A surface that mixes oily side chains with amides, charges and exposed backbone poses a chemical problem: how do you cover the oily parts without stranding polar groups away from water? Here a nanobody faces such a site on a Paenibacillus protein containing an RNA polymerase alpha subunit C-terminal domain. Every structure and binding verdict below comes from computation, not experiment.

Target: MGSTFTATGTPLKYQFPMDEVYYKQSIYILASGSRRNPRSIARVLNALHDNGLRTIGDVLRTSLDDLLKLRNFGSTGQQILLELLENFGPGSNL

Starting nanobody: EVQLVESGGGLVQPGGSLRLSCVGSGRGFSEYVFGWYRQAPGQEPEFLARITKEGRISYADSVKGRFTISRDLAKSTVYLQMDYLKPEDTAVYYCNALDIARVTTAWGQGTQVTVSS

Folding the sequences together gives this model.
């Protein structure tokens, strides 16, 4: 009948499934799996932290729409965050 | 912006099979991470299966061995083959596409699957 999901309003946890043990862990562990410039990663993680998103669970409960409302966190920050989640989570097994 | 349309749902008896299709329109189908999800009335959405743009696949434990995700890039379609269906698989099934580089995502409208004798 109709979709119960919105394009950018659905929490990230549905696109990046992870064991709930990770939900309480610091967002800074996301940096370990990335090949991006470390300064860019630090800037993104610091911006998330400064907005009160300090654990992976905090991030996974947000949506892309929620991320647009953060201070000092634009579309480049969103792209880098999604890359970090993709490279880290169980969905990116090697 | 991609638009997704699911199809292939319906009524099936326990033990039966269904193949769901998710047809994408718009640019960049090969750039998406695709996922299948379901939601039964009064329940939280449940992740089922995911295929990355590189083709790496993962499944939820609840469906591993019974469900298979695949895609046909030439037809802009993602599939979910569902075998050995049980009444508890009854739900609306949704596909999702995520383009990480462009920070865009889309959901389909859903297709109903009912498993009942």
């Amino acid at each position: 009948m109709g979709s119960t999901f919105t394009a950018t309003g659905t929490p990230l946890k549905y696109q990046f499934p992870m064991d709930e043990v990770y939900y309480k862990q610091s967002i800074y562990i996301l940096a370990s799996g990335s090949r991006r410039n470390p300064r860019s990663i630090a800037r993104v993680l610091n911006a998330l932290h400064d907005n009160g998103l300090r654990t992976i669970g905090d991030v996974l409960r947000t949506s892309l729409d929620d991320l647009l409302k953060l201070r000092n966190f634009g579309s480049t920050g969103q792209q880098i965050l999604l890359e970090l989640l993709e490279n880290f989570g169980p969905g990116s097994n090697l | 912006e991609v638009q997704l349309v699911e199809s292939g749902g319906g009524l099936v008896q326990p033990g039966g099979s269904l193949r769901l299709s998710c047809v994408g329109s718009g640019r960049g189908f090969s750039e998406y991470v695709f996922g299948w999800y379901r939601q039964a009335p009064g329940q939280e959405p449940e992740f089922l299966a995911r295929i990355t743009k590189e083709g790496r696949i993962s499944y939820a434990d609840s469906v591993k061995g019974r469900f298979t995700i695949s895609r046909d890039l030439a037809k802009s379609t993602v599939y979910l083959q569902m075998d050995y269906l049980k009444p508890e698989d009854t739900a609306v099934y949704y596909c999702n596409a995520l383009d990480i580089a462009r920070v865009t995502t889309a959901w389909g409208q859903g297709t109903q699957v009912t498993v009942s004798s």

Numbering runs sequentially along each chain, without an antibody scheme. Swapped residues belong to the binder, and the residues they touch to the target. Each variant is built from, and compared with, the best design so far.

## Variant 1

Val33 in CDR1 grazes the target's Glu86, Glu54 in CDR2 puts a like charge near it, and Thr104 in CDR3 has no steady contact. Do Val33 to Arg, Glu54 to Asn and Thr104 to Ser improve predicted binding?

Yes, and all three carry forward. Arg33 forms a salt bridge with Glu86 and takes over the binder's hydrogen bond to the Gln15 backbone from Arg50. Asn54 and Ser104 make no steady contact. Adding attraction while removing repulsion plausibly helps, though no swap is isolated.

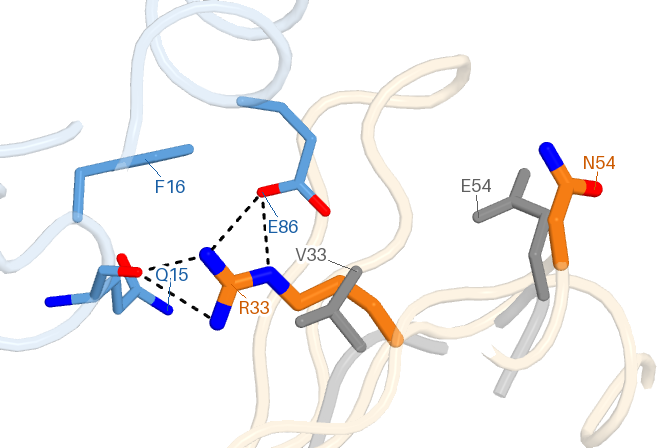
Val33 to Arg and Glu54 to Asn near Gln15 and Glu86, with old side chains gray, new ones orange and target residues blue. The close-ups each come from a single predicted structure, whose polar contacts are dashed; the text follows the consensus of the predictions, so the two can differ.

## Variant 2

Arg50 in CDR2 also pairs with Glu86, and Leu98 in CDR3 rests against Phe16. How do Arg50 to Lys and Leu98 to Val affect the bound state?

It is predicted to be stabilised, so both stay. Lys50 lies against Leu94 and hydrogen-bonds to its backbone. Val98 only brushes Phe16, which the binder's Ile100 now covers. With Arg33 serving Glu86, position 50 may be more useful holding the target's tail.

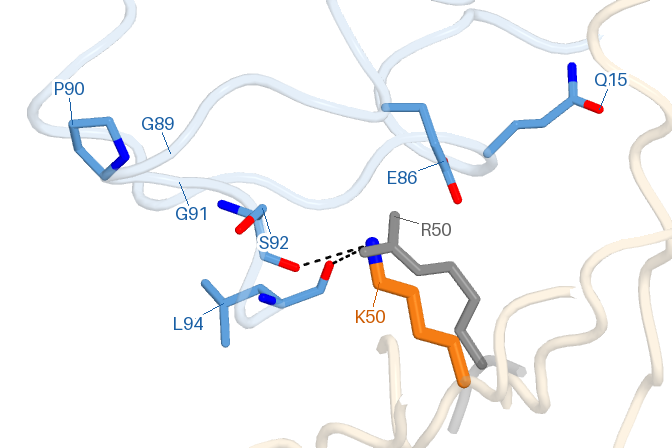
Arg50 to Lys, with Glu86 and Leu94.

## Variant 3

Lys50 holds Leu94, Ser58 in CDR2 skims the tail, and Val98 brushes Gln15 and Phe16. How would Lys50 to Thr, Ser58 to Asn and Val98 to Pro change the interaction?

They are expected to weaken it greatly. No reliable complex emerges, so contacts cannot explain why, though proline might distort CDR3.

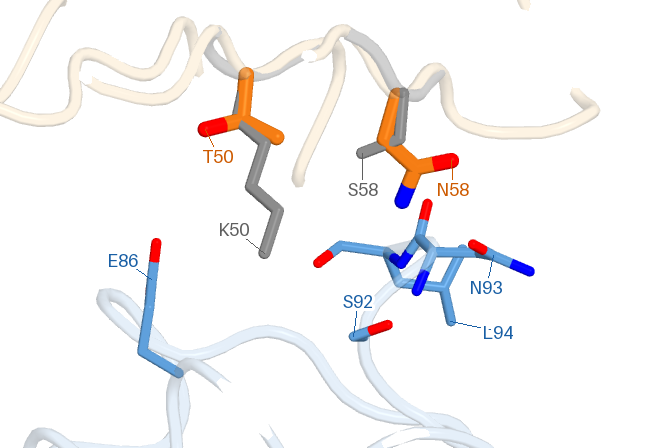
Ser58 to Asn and Lys50 to Thr, overlaid on the earlier pose near Ser92 and Leu94.

## Variant 4

In CDR3, Ile100 covers Phe16, Leu82, Glu83 and Glu86, while Thr105 hydrogen-bonds to Gln15 and the Ala7 backbone. Are Ile100 to Asn and Thr105 to Ser an improvement?

No, a large predicted regression. Asn100 loses the glutamates, and Ser105 loses Gln15. An amide probably suits oily Phe16 and Leu82 poorly, and threonine's methyl may help position its hydroxyl.

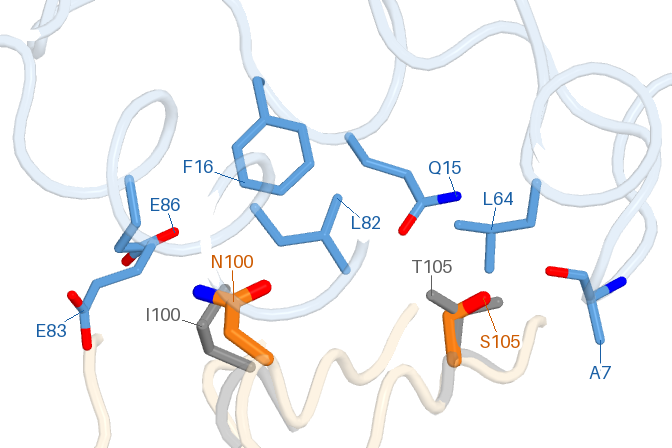
Ile100 to Asn and Thr105 to Ser, with Gln15, Phe16 and Leu82.

## Variant 5

Lys50 grips Leu94, Ile100 spans Phe16 to Glu86, and Thr105 links Ala7 and Gln15. What do Lys50 to Val, Ile100 to Val and Thr105 to Ala do to the complex?

They sharply destabilise it in the model. Val50 lets go, Val100 misses Glu86, and Ala105 loses threonine's hydrogen bonds. These smaller side chains seem to lack the reach.

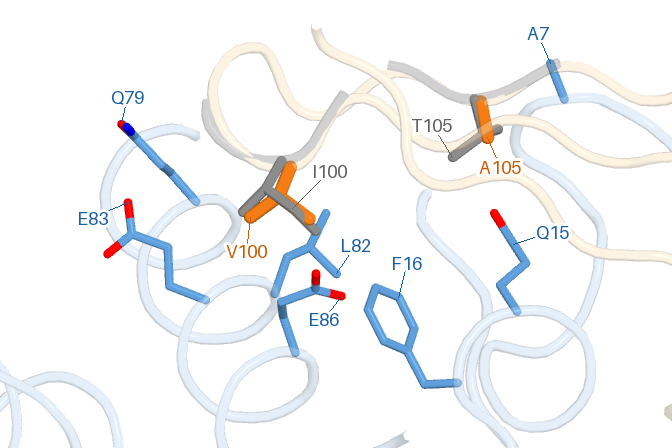
Ile100 to Val and Thr105 to Ala, with Ala7, Gln15 and Glu86.

## Variant 6

Tyr59 in CDR2 grazes the tail. In CDR3, Asn96 hydrogen-bonds to Gln15, and Val103 nestles against Leu64, Gln78, Gln79 and Leu82. How would Tyr59 to Ile, Asn96 to Thr and Val103 to Trp change binding?

Predicted binding falls steeply, with no dependable pose. Tryptophan may overfill valine's space, but the cause is unresolved.

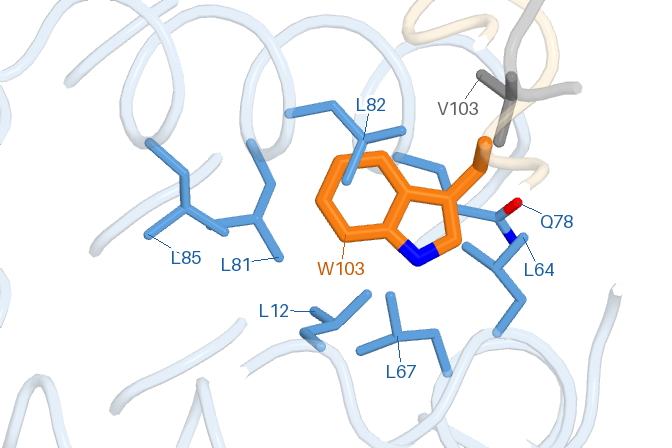
Val103 to Trp, overlaid on the earlier pose near Leu64, Gln78 and Leu82.

## Variant 7

Arg33 binds Gln15 and Glu86, Lys50 holds Leu94, and Thr52 in CDR2 brushes Glu86. Do Arg33 to Pro, Lys50 to Arg and Thr52 to Ile help?

No, the prediction is far worse and the pose uncertain. Proline offers neither arginine's charge nor its hydrogen-bond donors, which may contribute.

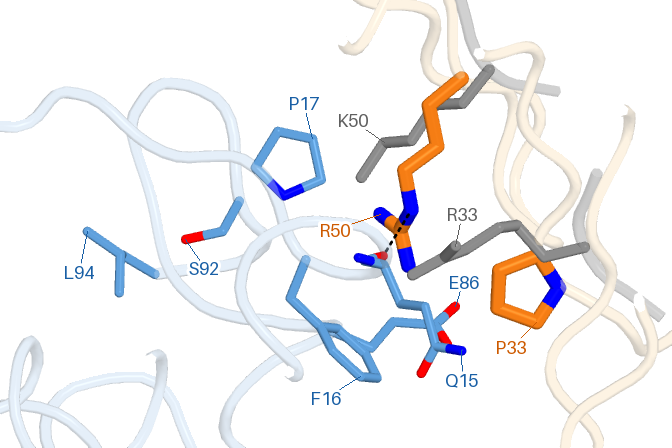
Lys50 to Arg and Arg33 to Pro, with Gln15, Glu86 and Leu94.

## Variant 8

Ile100 lies across Phe16 and Leu82, and Thr105 bonds to Ala7 and Gln15. What is the impact of Ile100 to Asn and Thr105 to Tyr?

The modelled complex is strongly destabilised. Asn100 keeps only Leu82. Tyr105 reaches Leu64 and Leu82, and the binder's Ala101 backbone bonds to Gln79, but these gains apparently cannot replace isoleucine's coverage and threonine's hydrogen bonds.

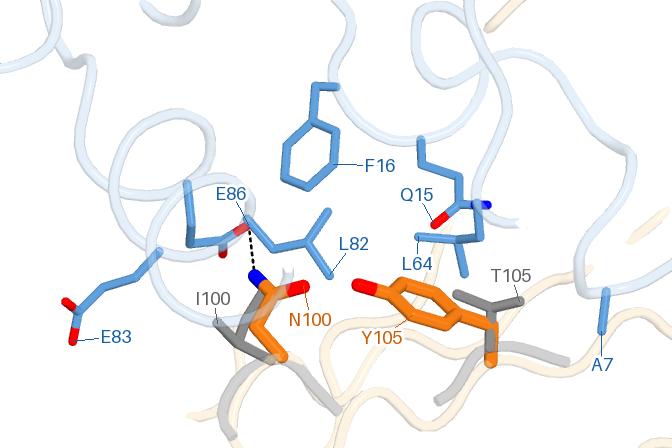
Ile100 to Asn and Thr105 to Tyr, with Gln15, Leu64 and Leu82.

## Variant 9

Ala101 in CDR3 just meets Gln79, while Val103 sits against Leu64 and the Gln78 helix. How would Ala101 to Leu and Val103 to Tyr alter the interaction?

They would weaken it greatly, the model suggests, leaving no trustworthy pose. Crowding against the helix is one possibility.

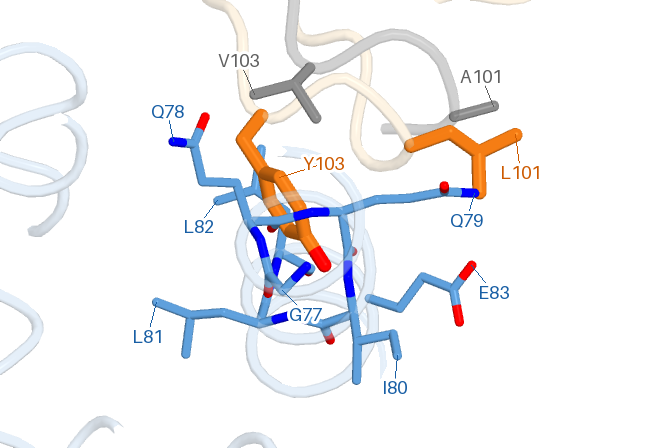
Val103 to Tyr and Ala101 to Leu, overlaid on the earlier pose near Gln78, Gln79 and Leu82.

## Variant 10

Lys50 bonds to Leu94, and Ser58 skims Ser92 through Leu94. Are Lys50 to Arg and Ser58 to Tyr a gain?

No, a plain predicted regression. Arg50 bonds to the Pro90 backbone instead, and Tyr58 leans on that proline, seemingly a poorer way to hold the tail.

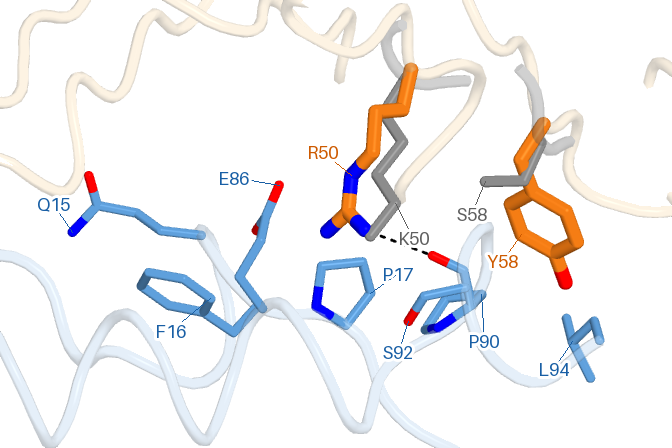
Lys50 to Arg and Ser58 to Tyr, with Pro90 and Leu94.

## Variant 11

Arg33 pairs with Glu86 and bonds to Gln15, while Ser58 lightly meets the tail. How does the bound state respond to Arg33 to His and Ser58 to Leu?

It is computed to be much less stable. Leu58 settles against Leu94, but His33, shorter and mostly neutral, only grazes Glu86. Losing arginine's polar bonds likely outweighs the new packing.

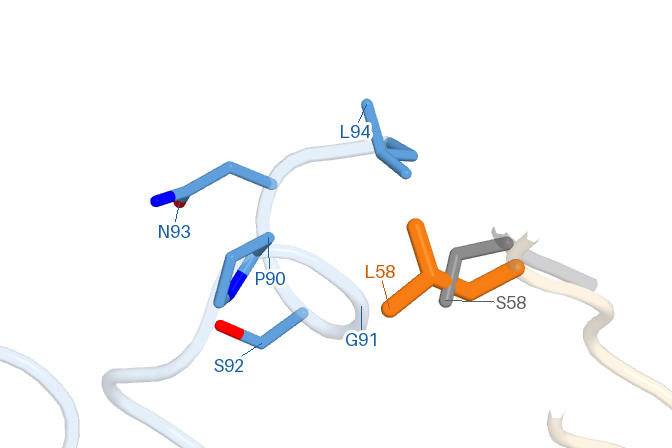
Ser58 to Leu, with Ser92, Asn93 and Leu94.

## Variant 12

Arg33 and Ile100 both meet Glu86, and Ile100 also covers Phe16, Leu82 and Glu83. How would Arg33 to Lys and Ile100 to Asp change binding?

Predicted binding weakens severely, without a credible pose. Aspartate would put negative charge beside glutamates and oily groups, so lysine cannot be judged separately.

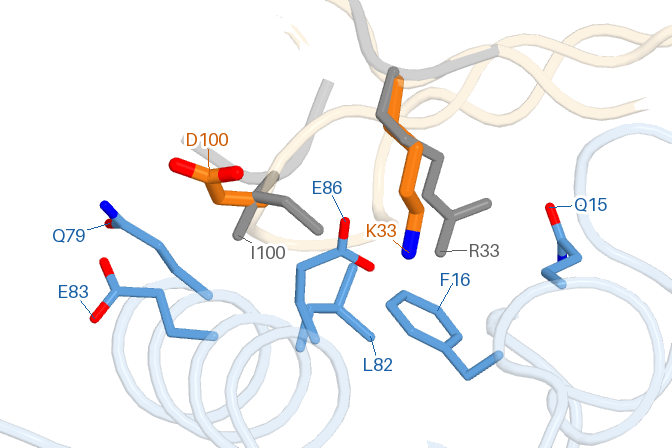
Ile100 to Asp and Arg33 to Lys, overlaid on the earlier pose near Glu83 and Glu86.

## Variant 13

Ser58 skims the tail, Val103 contacts Leu64 and the Gln78 helix, and Thr105 bonds to Ala7 and Gln15. Do Ser58 to Trp, Val103 to Leu and Thr105 to Asn improve matters?

No, a large computed setback. Trp58 bonds to the Pro90 backbone, Leu103 trades Leu64 for Ser75, and Asn105 keeps Ala7 but loses Gln15. CDR3 may be seated less well.

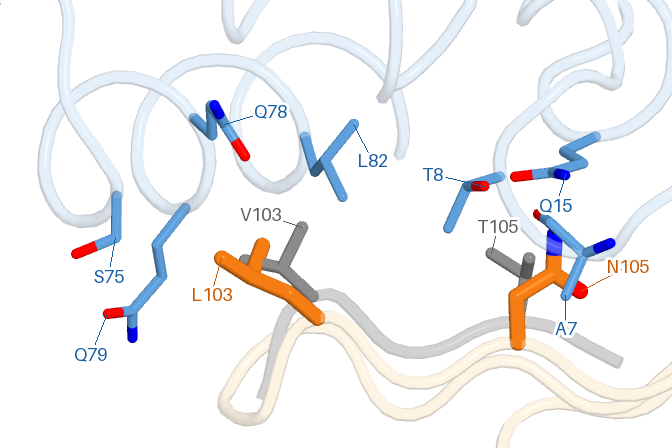
Val103 to Leu and Thr105 to Asn, with Ala7, Gln15 and Ser75.

## Variant 14

Arg33 and Ile100 meet at Glu86, and Lys50 holds Leu94. What effect do Arg33 to Leu, Lys50 to Arg and Ile100 to Val have on the complex?

It is predicted to be greatly destabilised, with no clear pose. Leucine cannot form a salt bridge, a possible contributor.

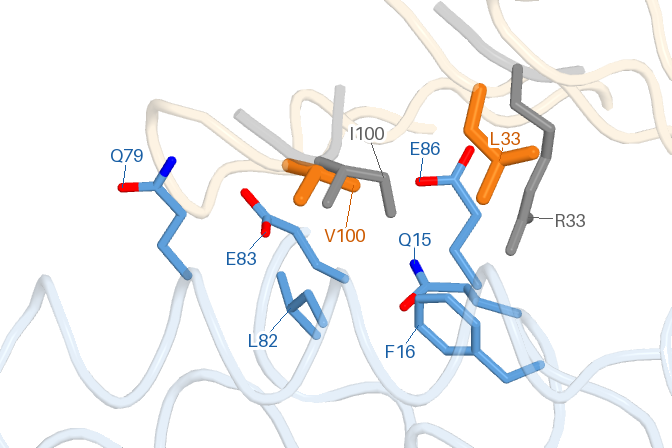
Ile100 to Val and Arg33 to Leu, with Phe16 and Glu86.

## Variant 15

Lys50 bonds to Leu94, which Ser58 and Tyr59 touch lightly. How would Lys50 to Asn, Ser58 to Gly and Tyr59 to Ser change the interaction?

They would plainly weaken it in the model. Asn50 and Ser59 make no lasting contact, and Gly58 merely brushes Gly91, suggesting a looser hold on the tail.

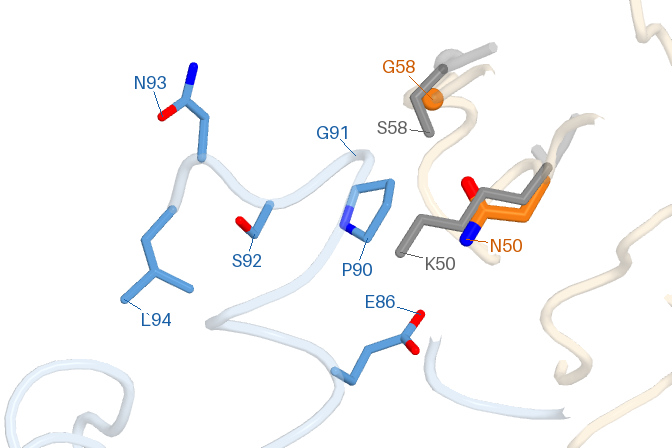
Lys50 to Asn and Ser58 to Gly, with Gly91 and Leu94.

## Variant 16

Arg33 pairs with Glu86, Ile100 covers Phe16 and Leu82, and Ala101 grazes Gln79. Do Arg33 to Phe, Ile100 to Leu and Ala101 to Tyr bring an improvement?

No, a steep predicted decline, with the pose unresolved. Lost charge and added bulk are both suspects.

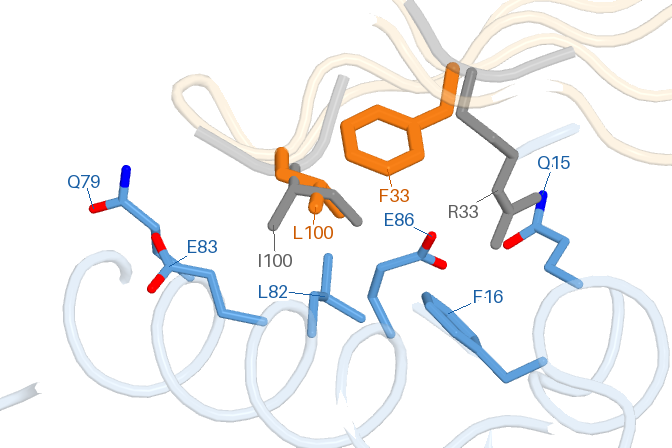
Ile100 to Leu and Arg33 to Phe, with Phe16, Leu82 and Glu86.

## Variant 17

Thr52 brushes Glu86, Ile100 packs beside it, and Thr105 bonds to Ala7 and Gln15. How do Thr52 to Arg, Ile100 to Tyr and Thr105 to Asn affect the bound state?

The model strongly destabilises it and offers no reliable contacts to interpret. Tyrosine might be too large for isoleucine's place.

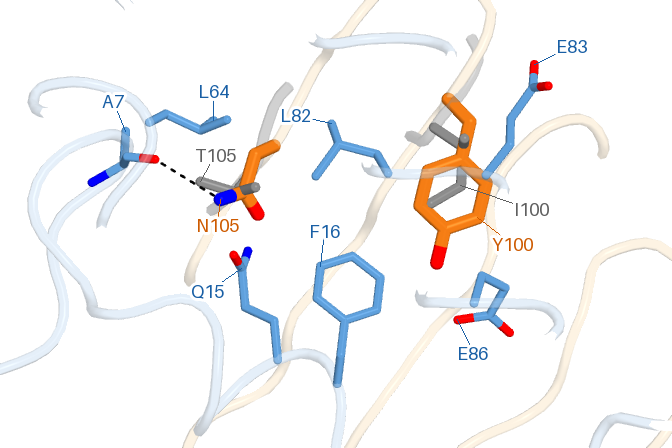
Ile100 to Tyr and Thr105 to Asn, with Gln15, Phe16 and Leu82.

## Variant 18

Lys50 and Ser58 face the tail, and Thr105 links Ala7 and Gln15. How would Lys50 to Arg, Ser58 to Asn and Thr105 to Asn change binding?

They are expected to weaken it greatly. Arg50 and Asn58 make only glancing contacts, and Asn105 keeps Ala7 without Gln15. Releasing both Leu94 and this Gln15 bond probably explains the drop.

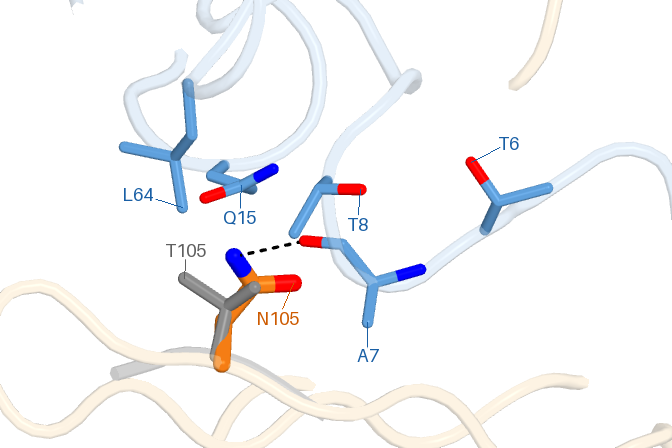
Thr105 to Asn, with Ala7 and Gln15.

## What this target asks for

Variant 2 is the best overall, carrying Arg33, Lys50, Asn54, Val98 and Ser104. It is predicted to bind far better than the start, with moderate confidence in its interface.

Final nanobody: EVQLVESGGGLVQPGGSLRLSCVGSGRGFSEYRFGWYRQAPGQEPEFLAKITKNGRISYADSVKGRFTISRDLAKSTVYLQMDYLKPEDTAVYYCNAVDIARVSTAWGQGTQVTVSS

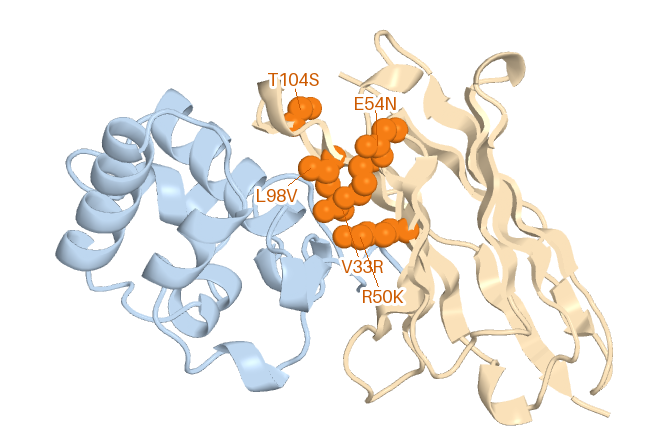
The final complex, with target pale blue, binder pale orange and side chains that differ from the start as orange spheres.

Swaps always came in groups, so individual preferences are inferences. The predictions favor arginine at binder position 33, serving the target's Glu86 and Gln15 backbone, and lysine at 50, reaching Leu94. In CDR3 they favor compact, branched side chains: Ile100 over Phe16 and Leu82, Val103 against Leu64, and Thr105 bonding to Ala7 and Gln15, with Asn96 also bonding to Gln15.

The binder's framework, never varied, supplies the rest: Tyr37, Glu44, Pro45, Phe47, Tyr94 and Trp107 cover a surface that includes the target's Phe5, Tyr14 and Pro17.

The predictions argue against negative charge near Glu86, polar residues at binder position 100, aromatic bulk in CDR3 at 100, 101, 103 or 105, and trading established hydrogen bonds for extra packing.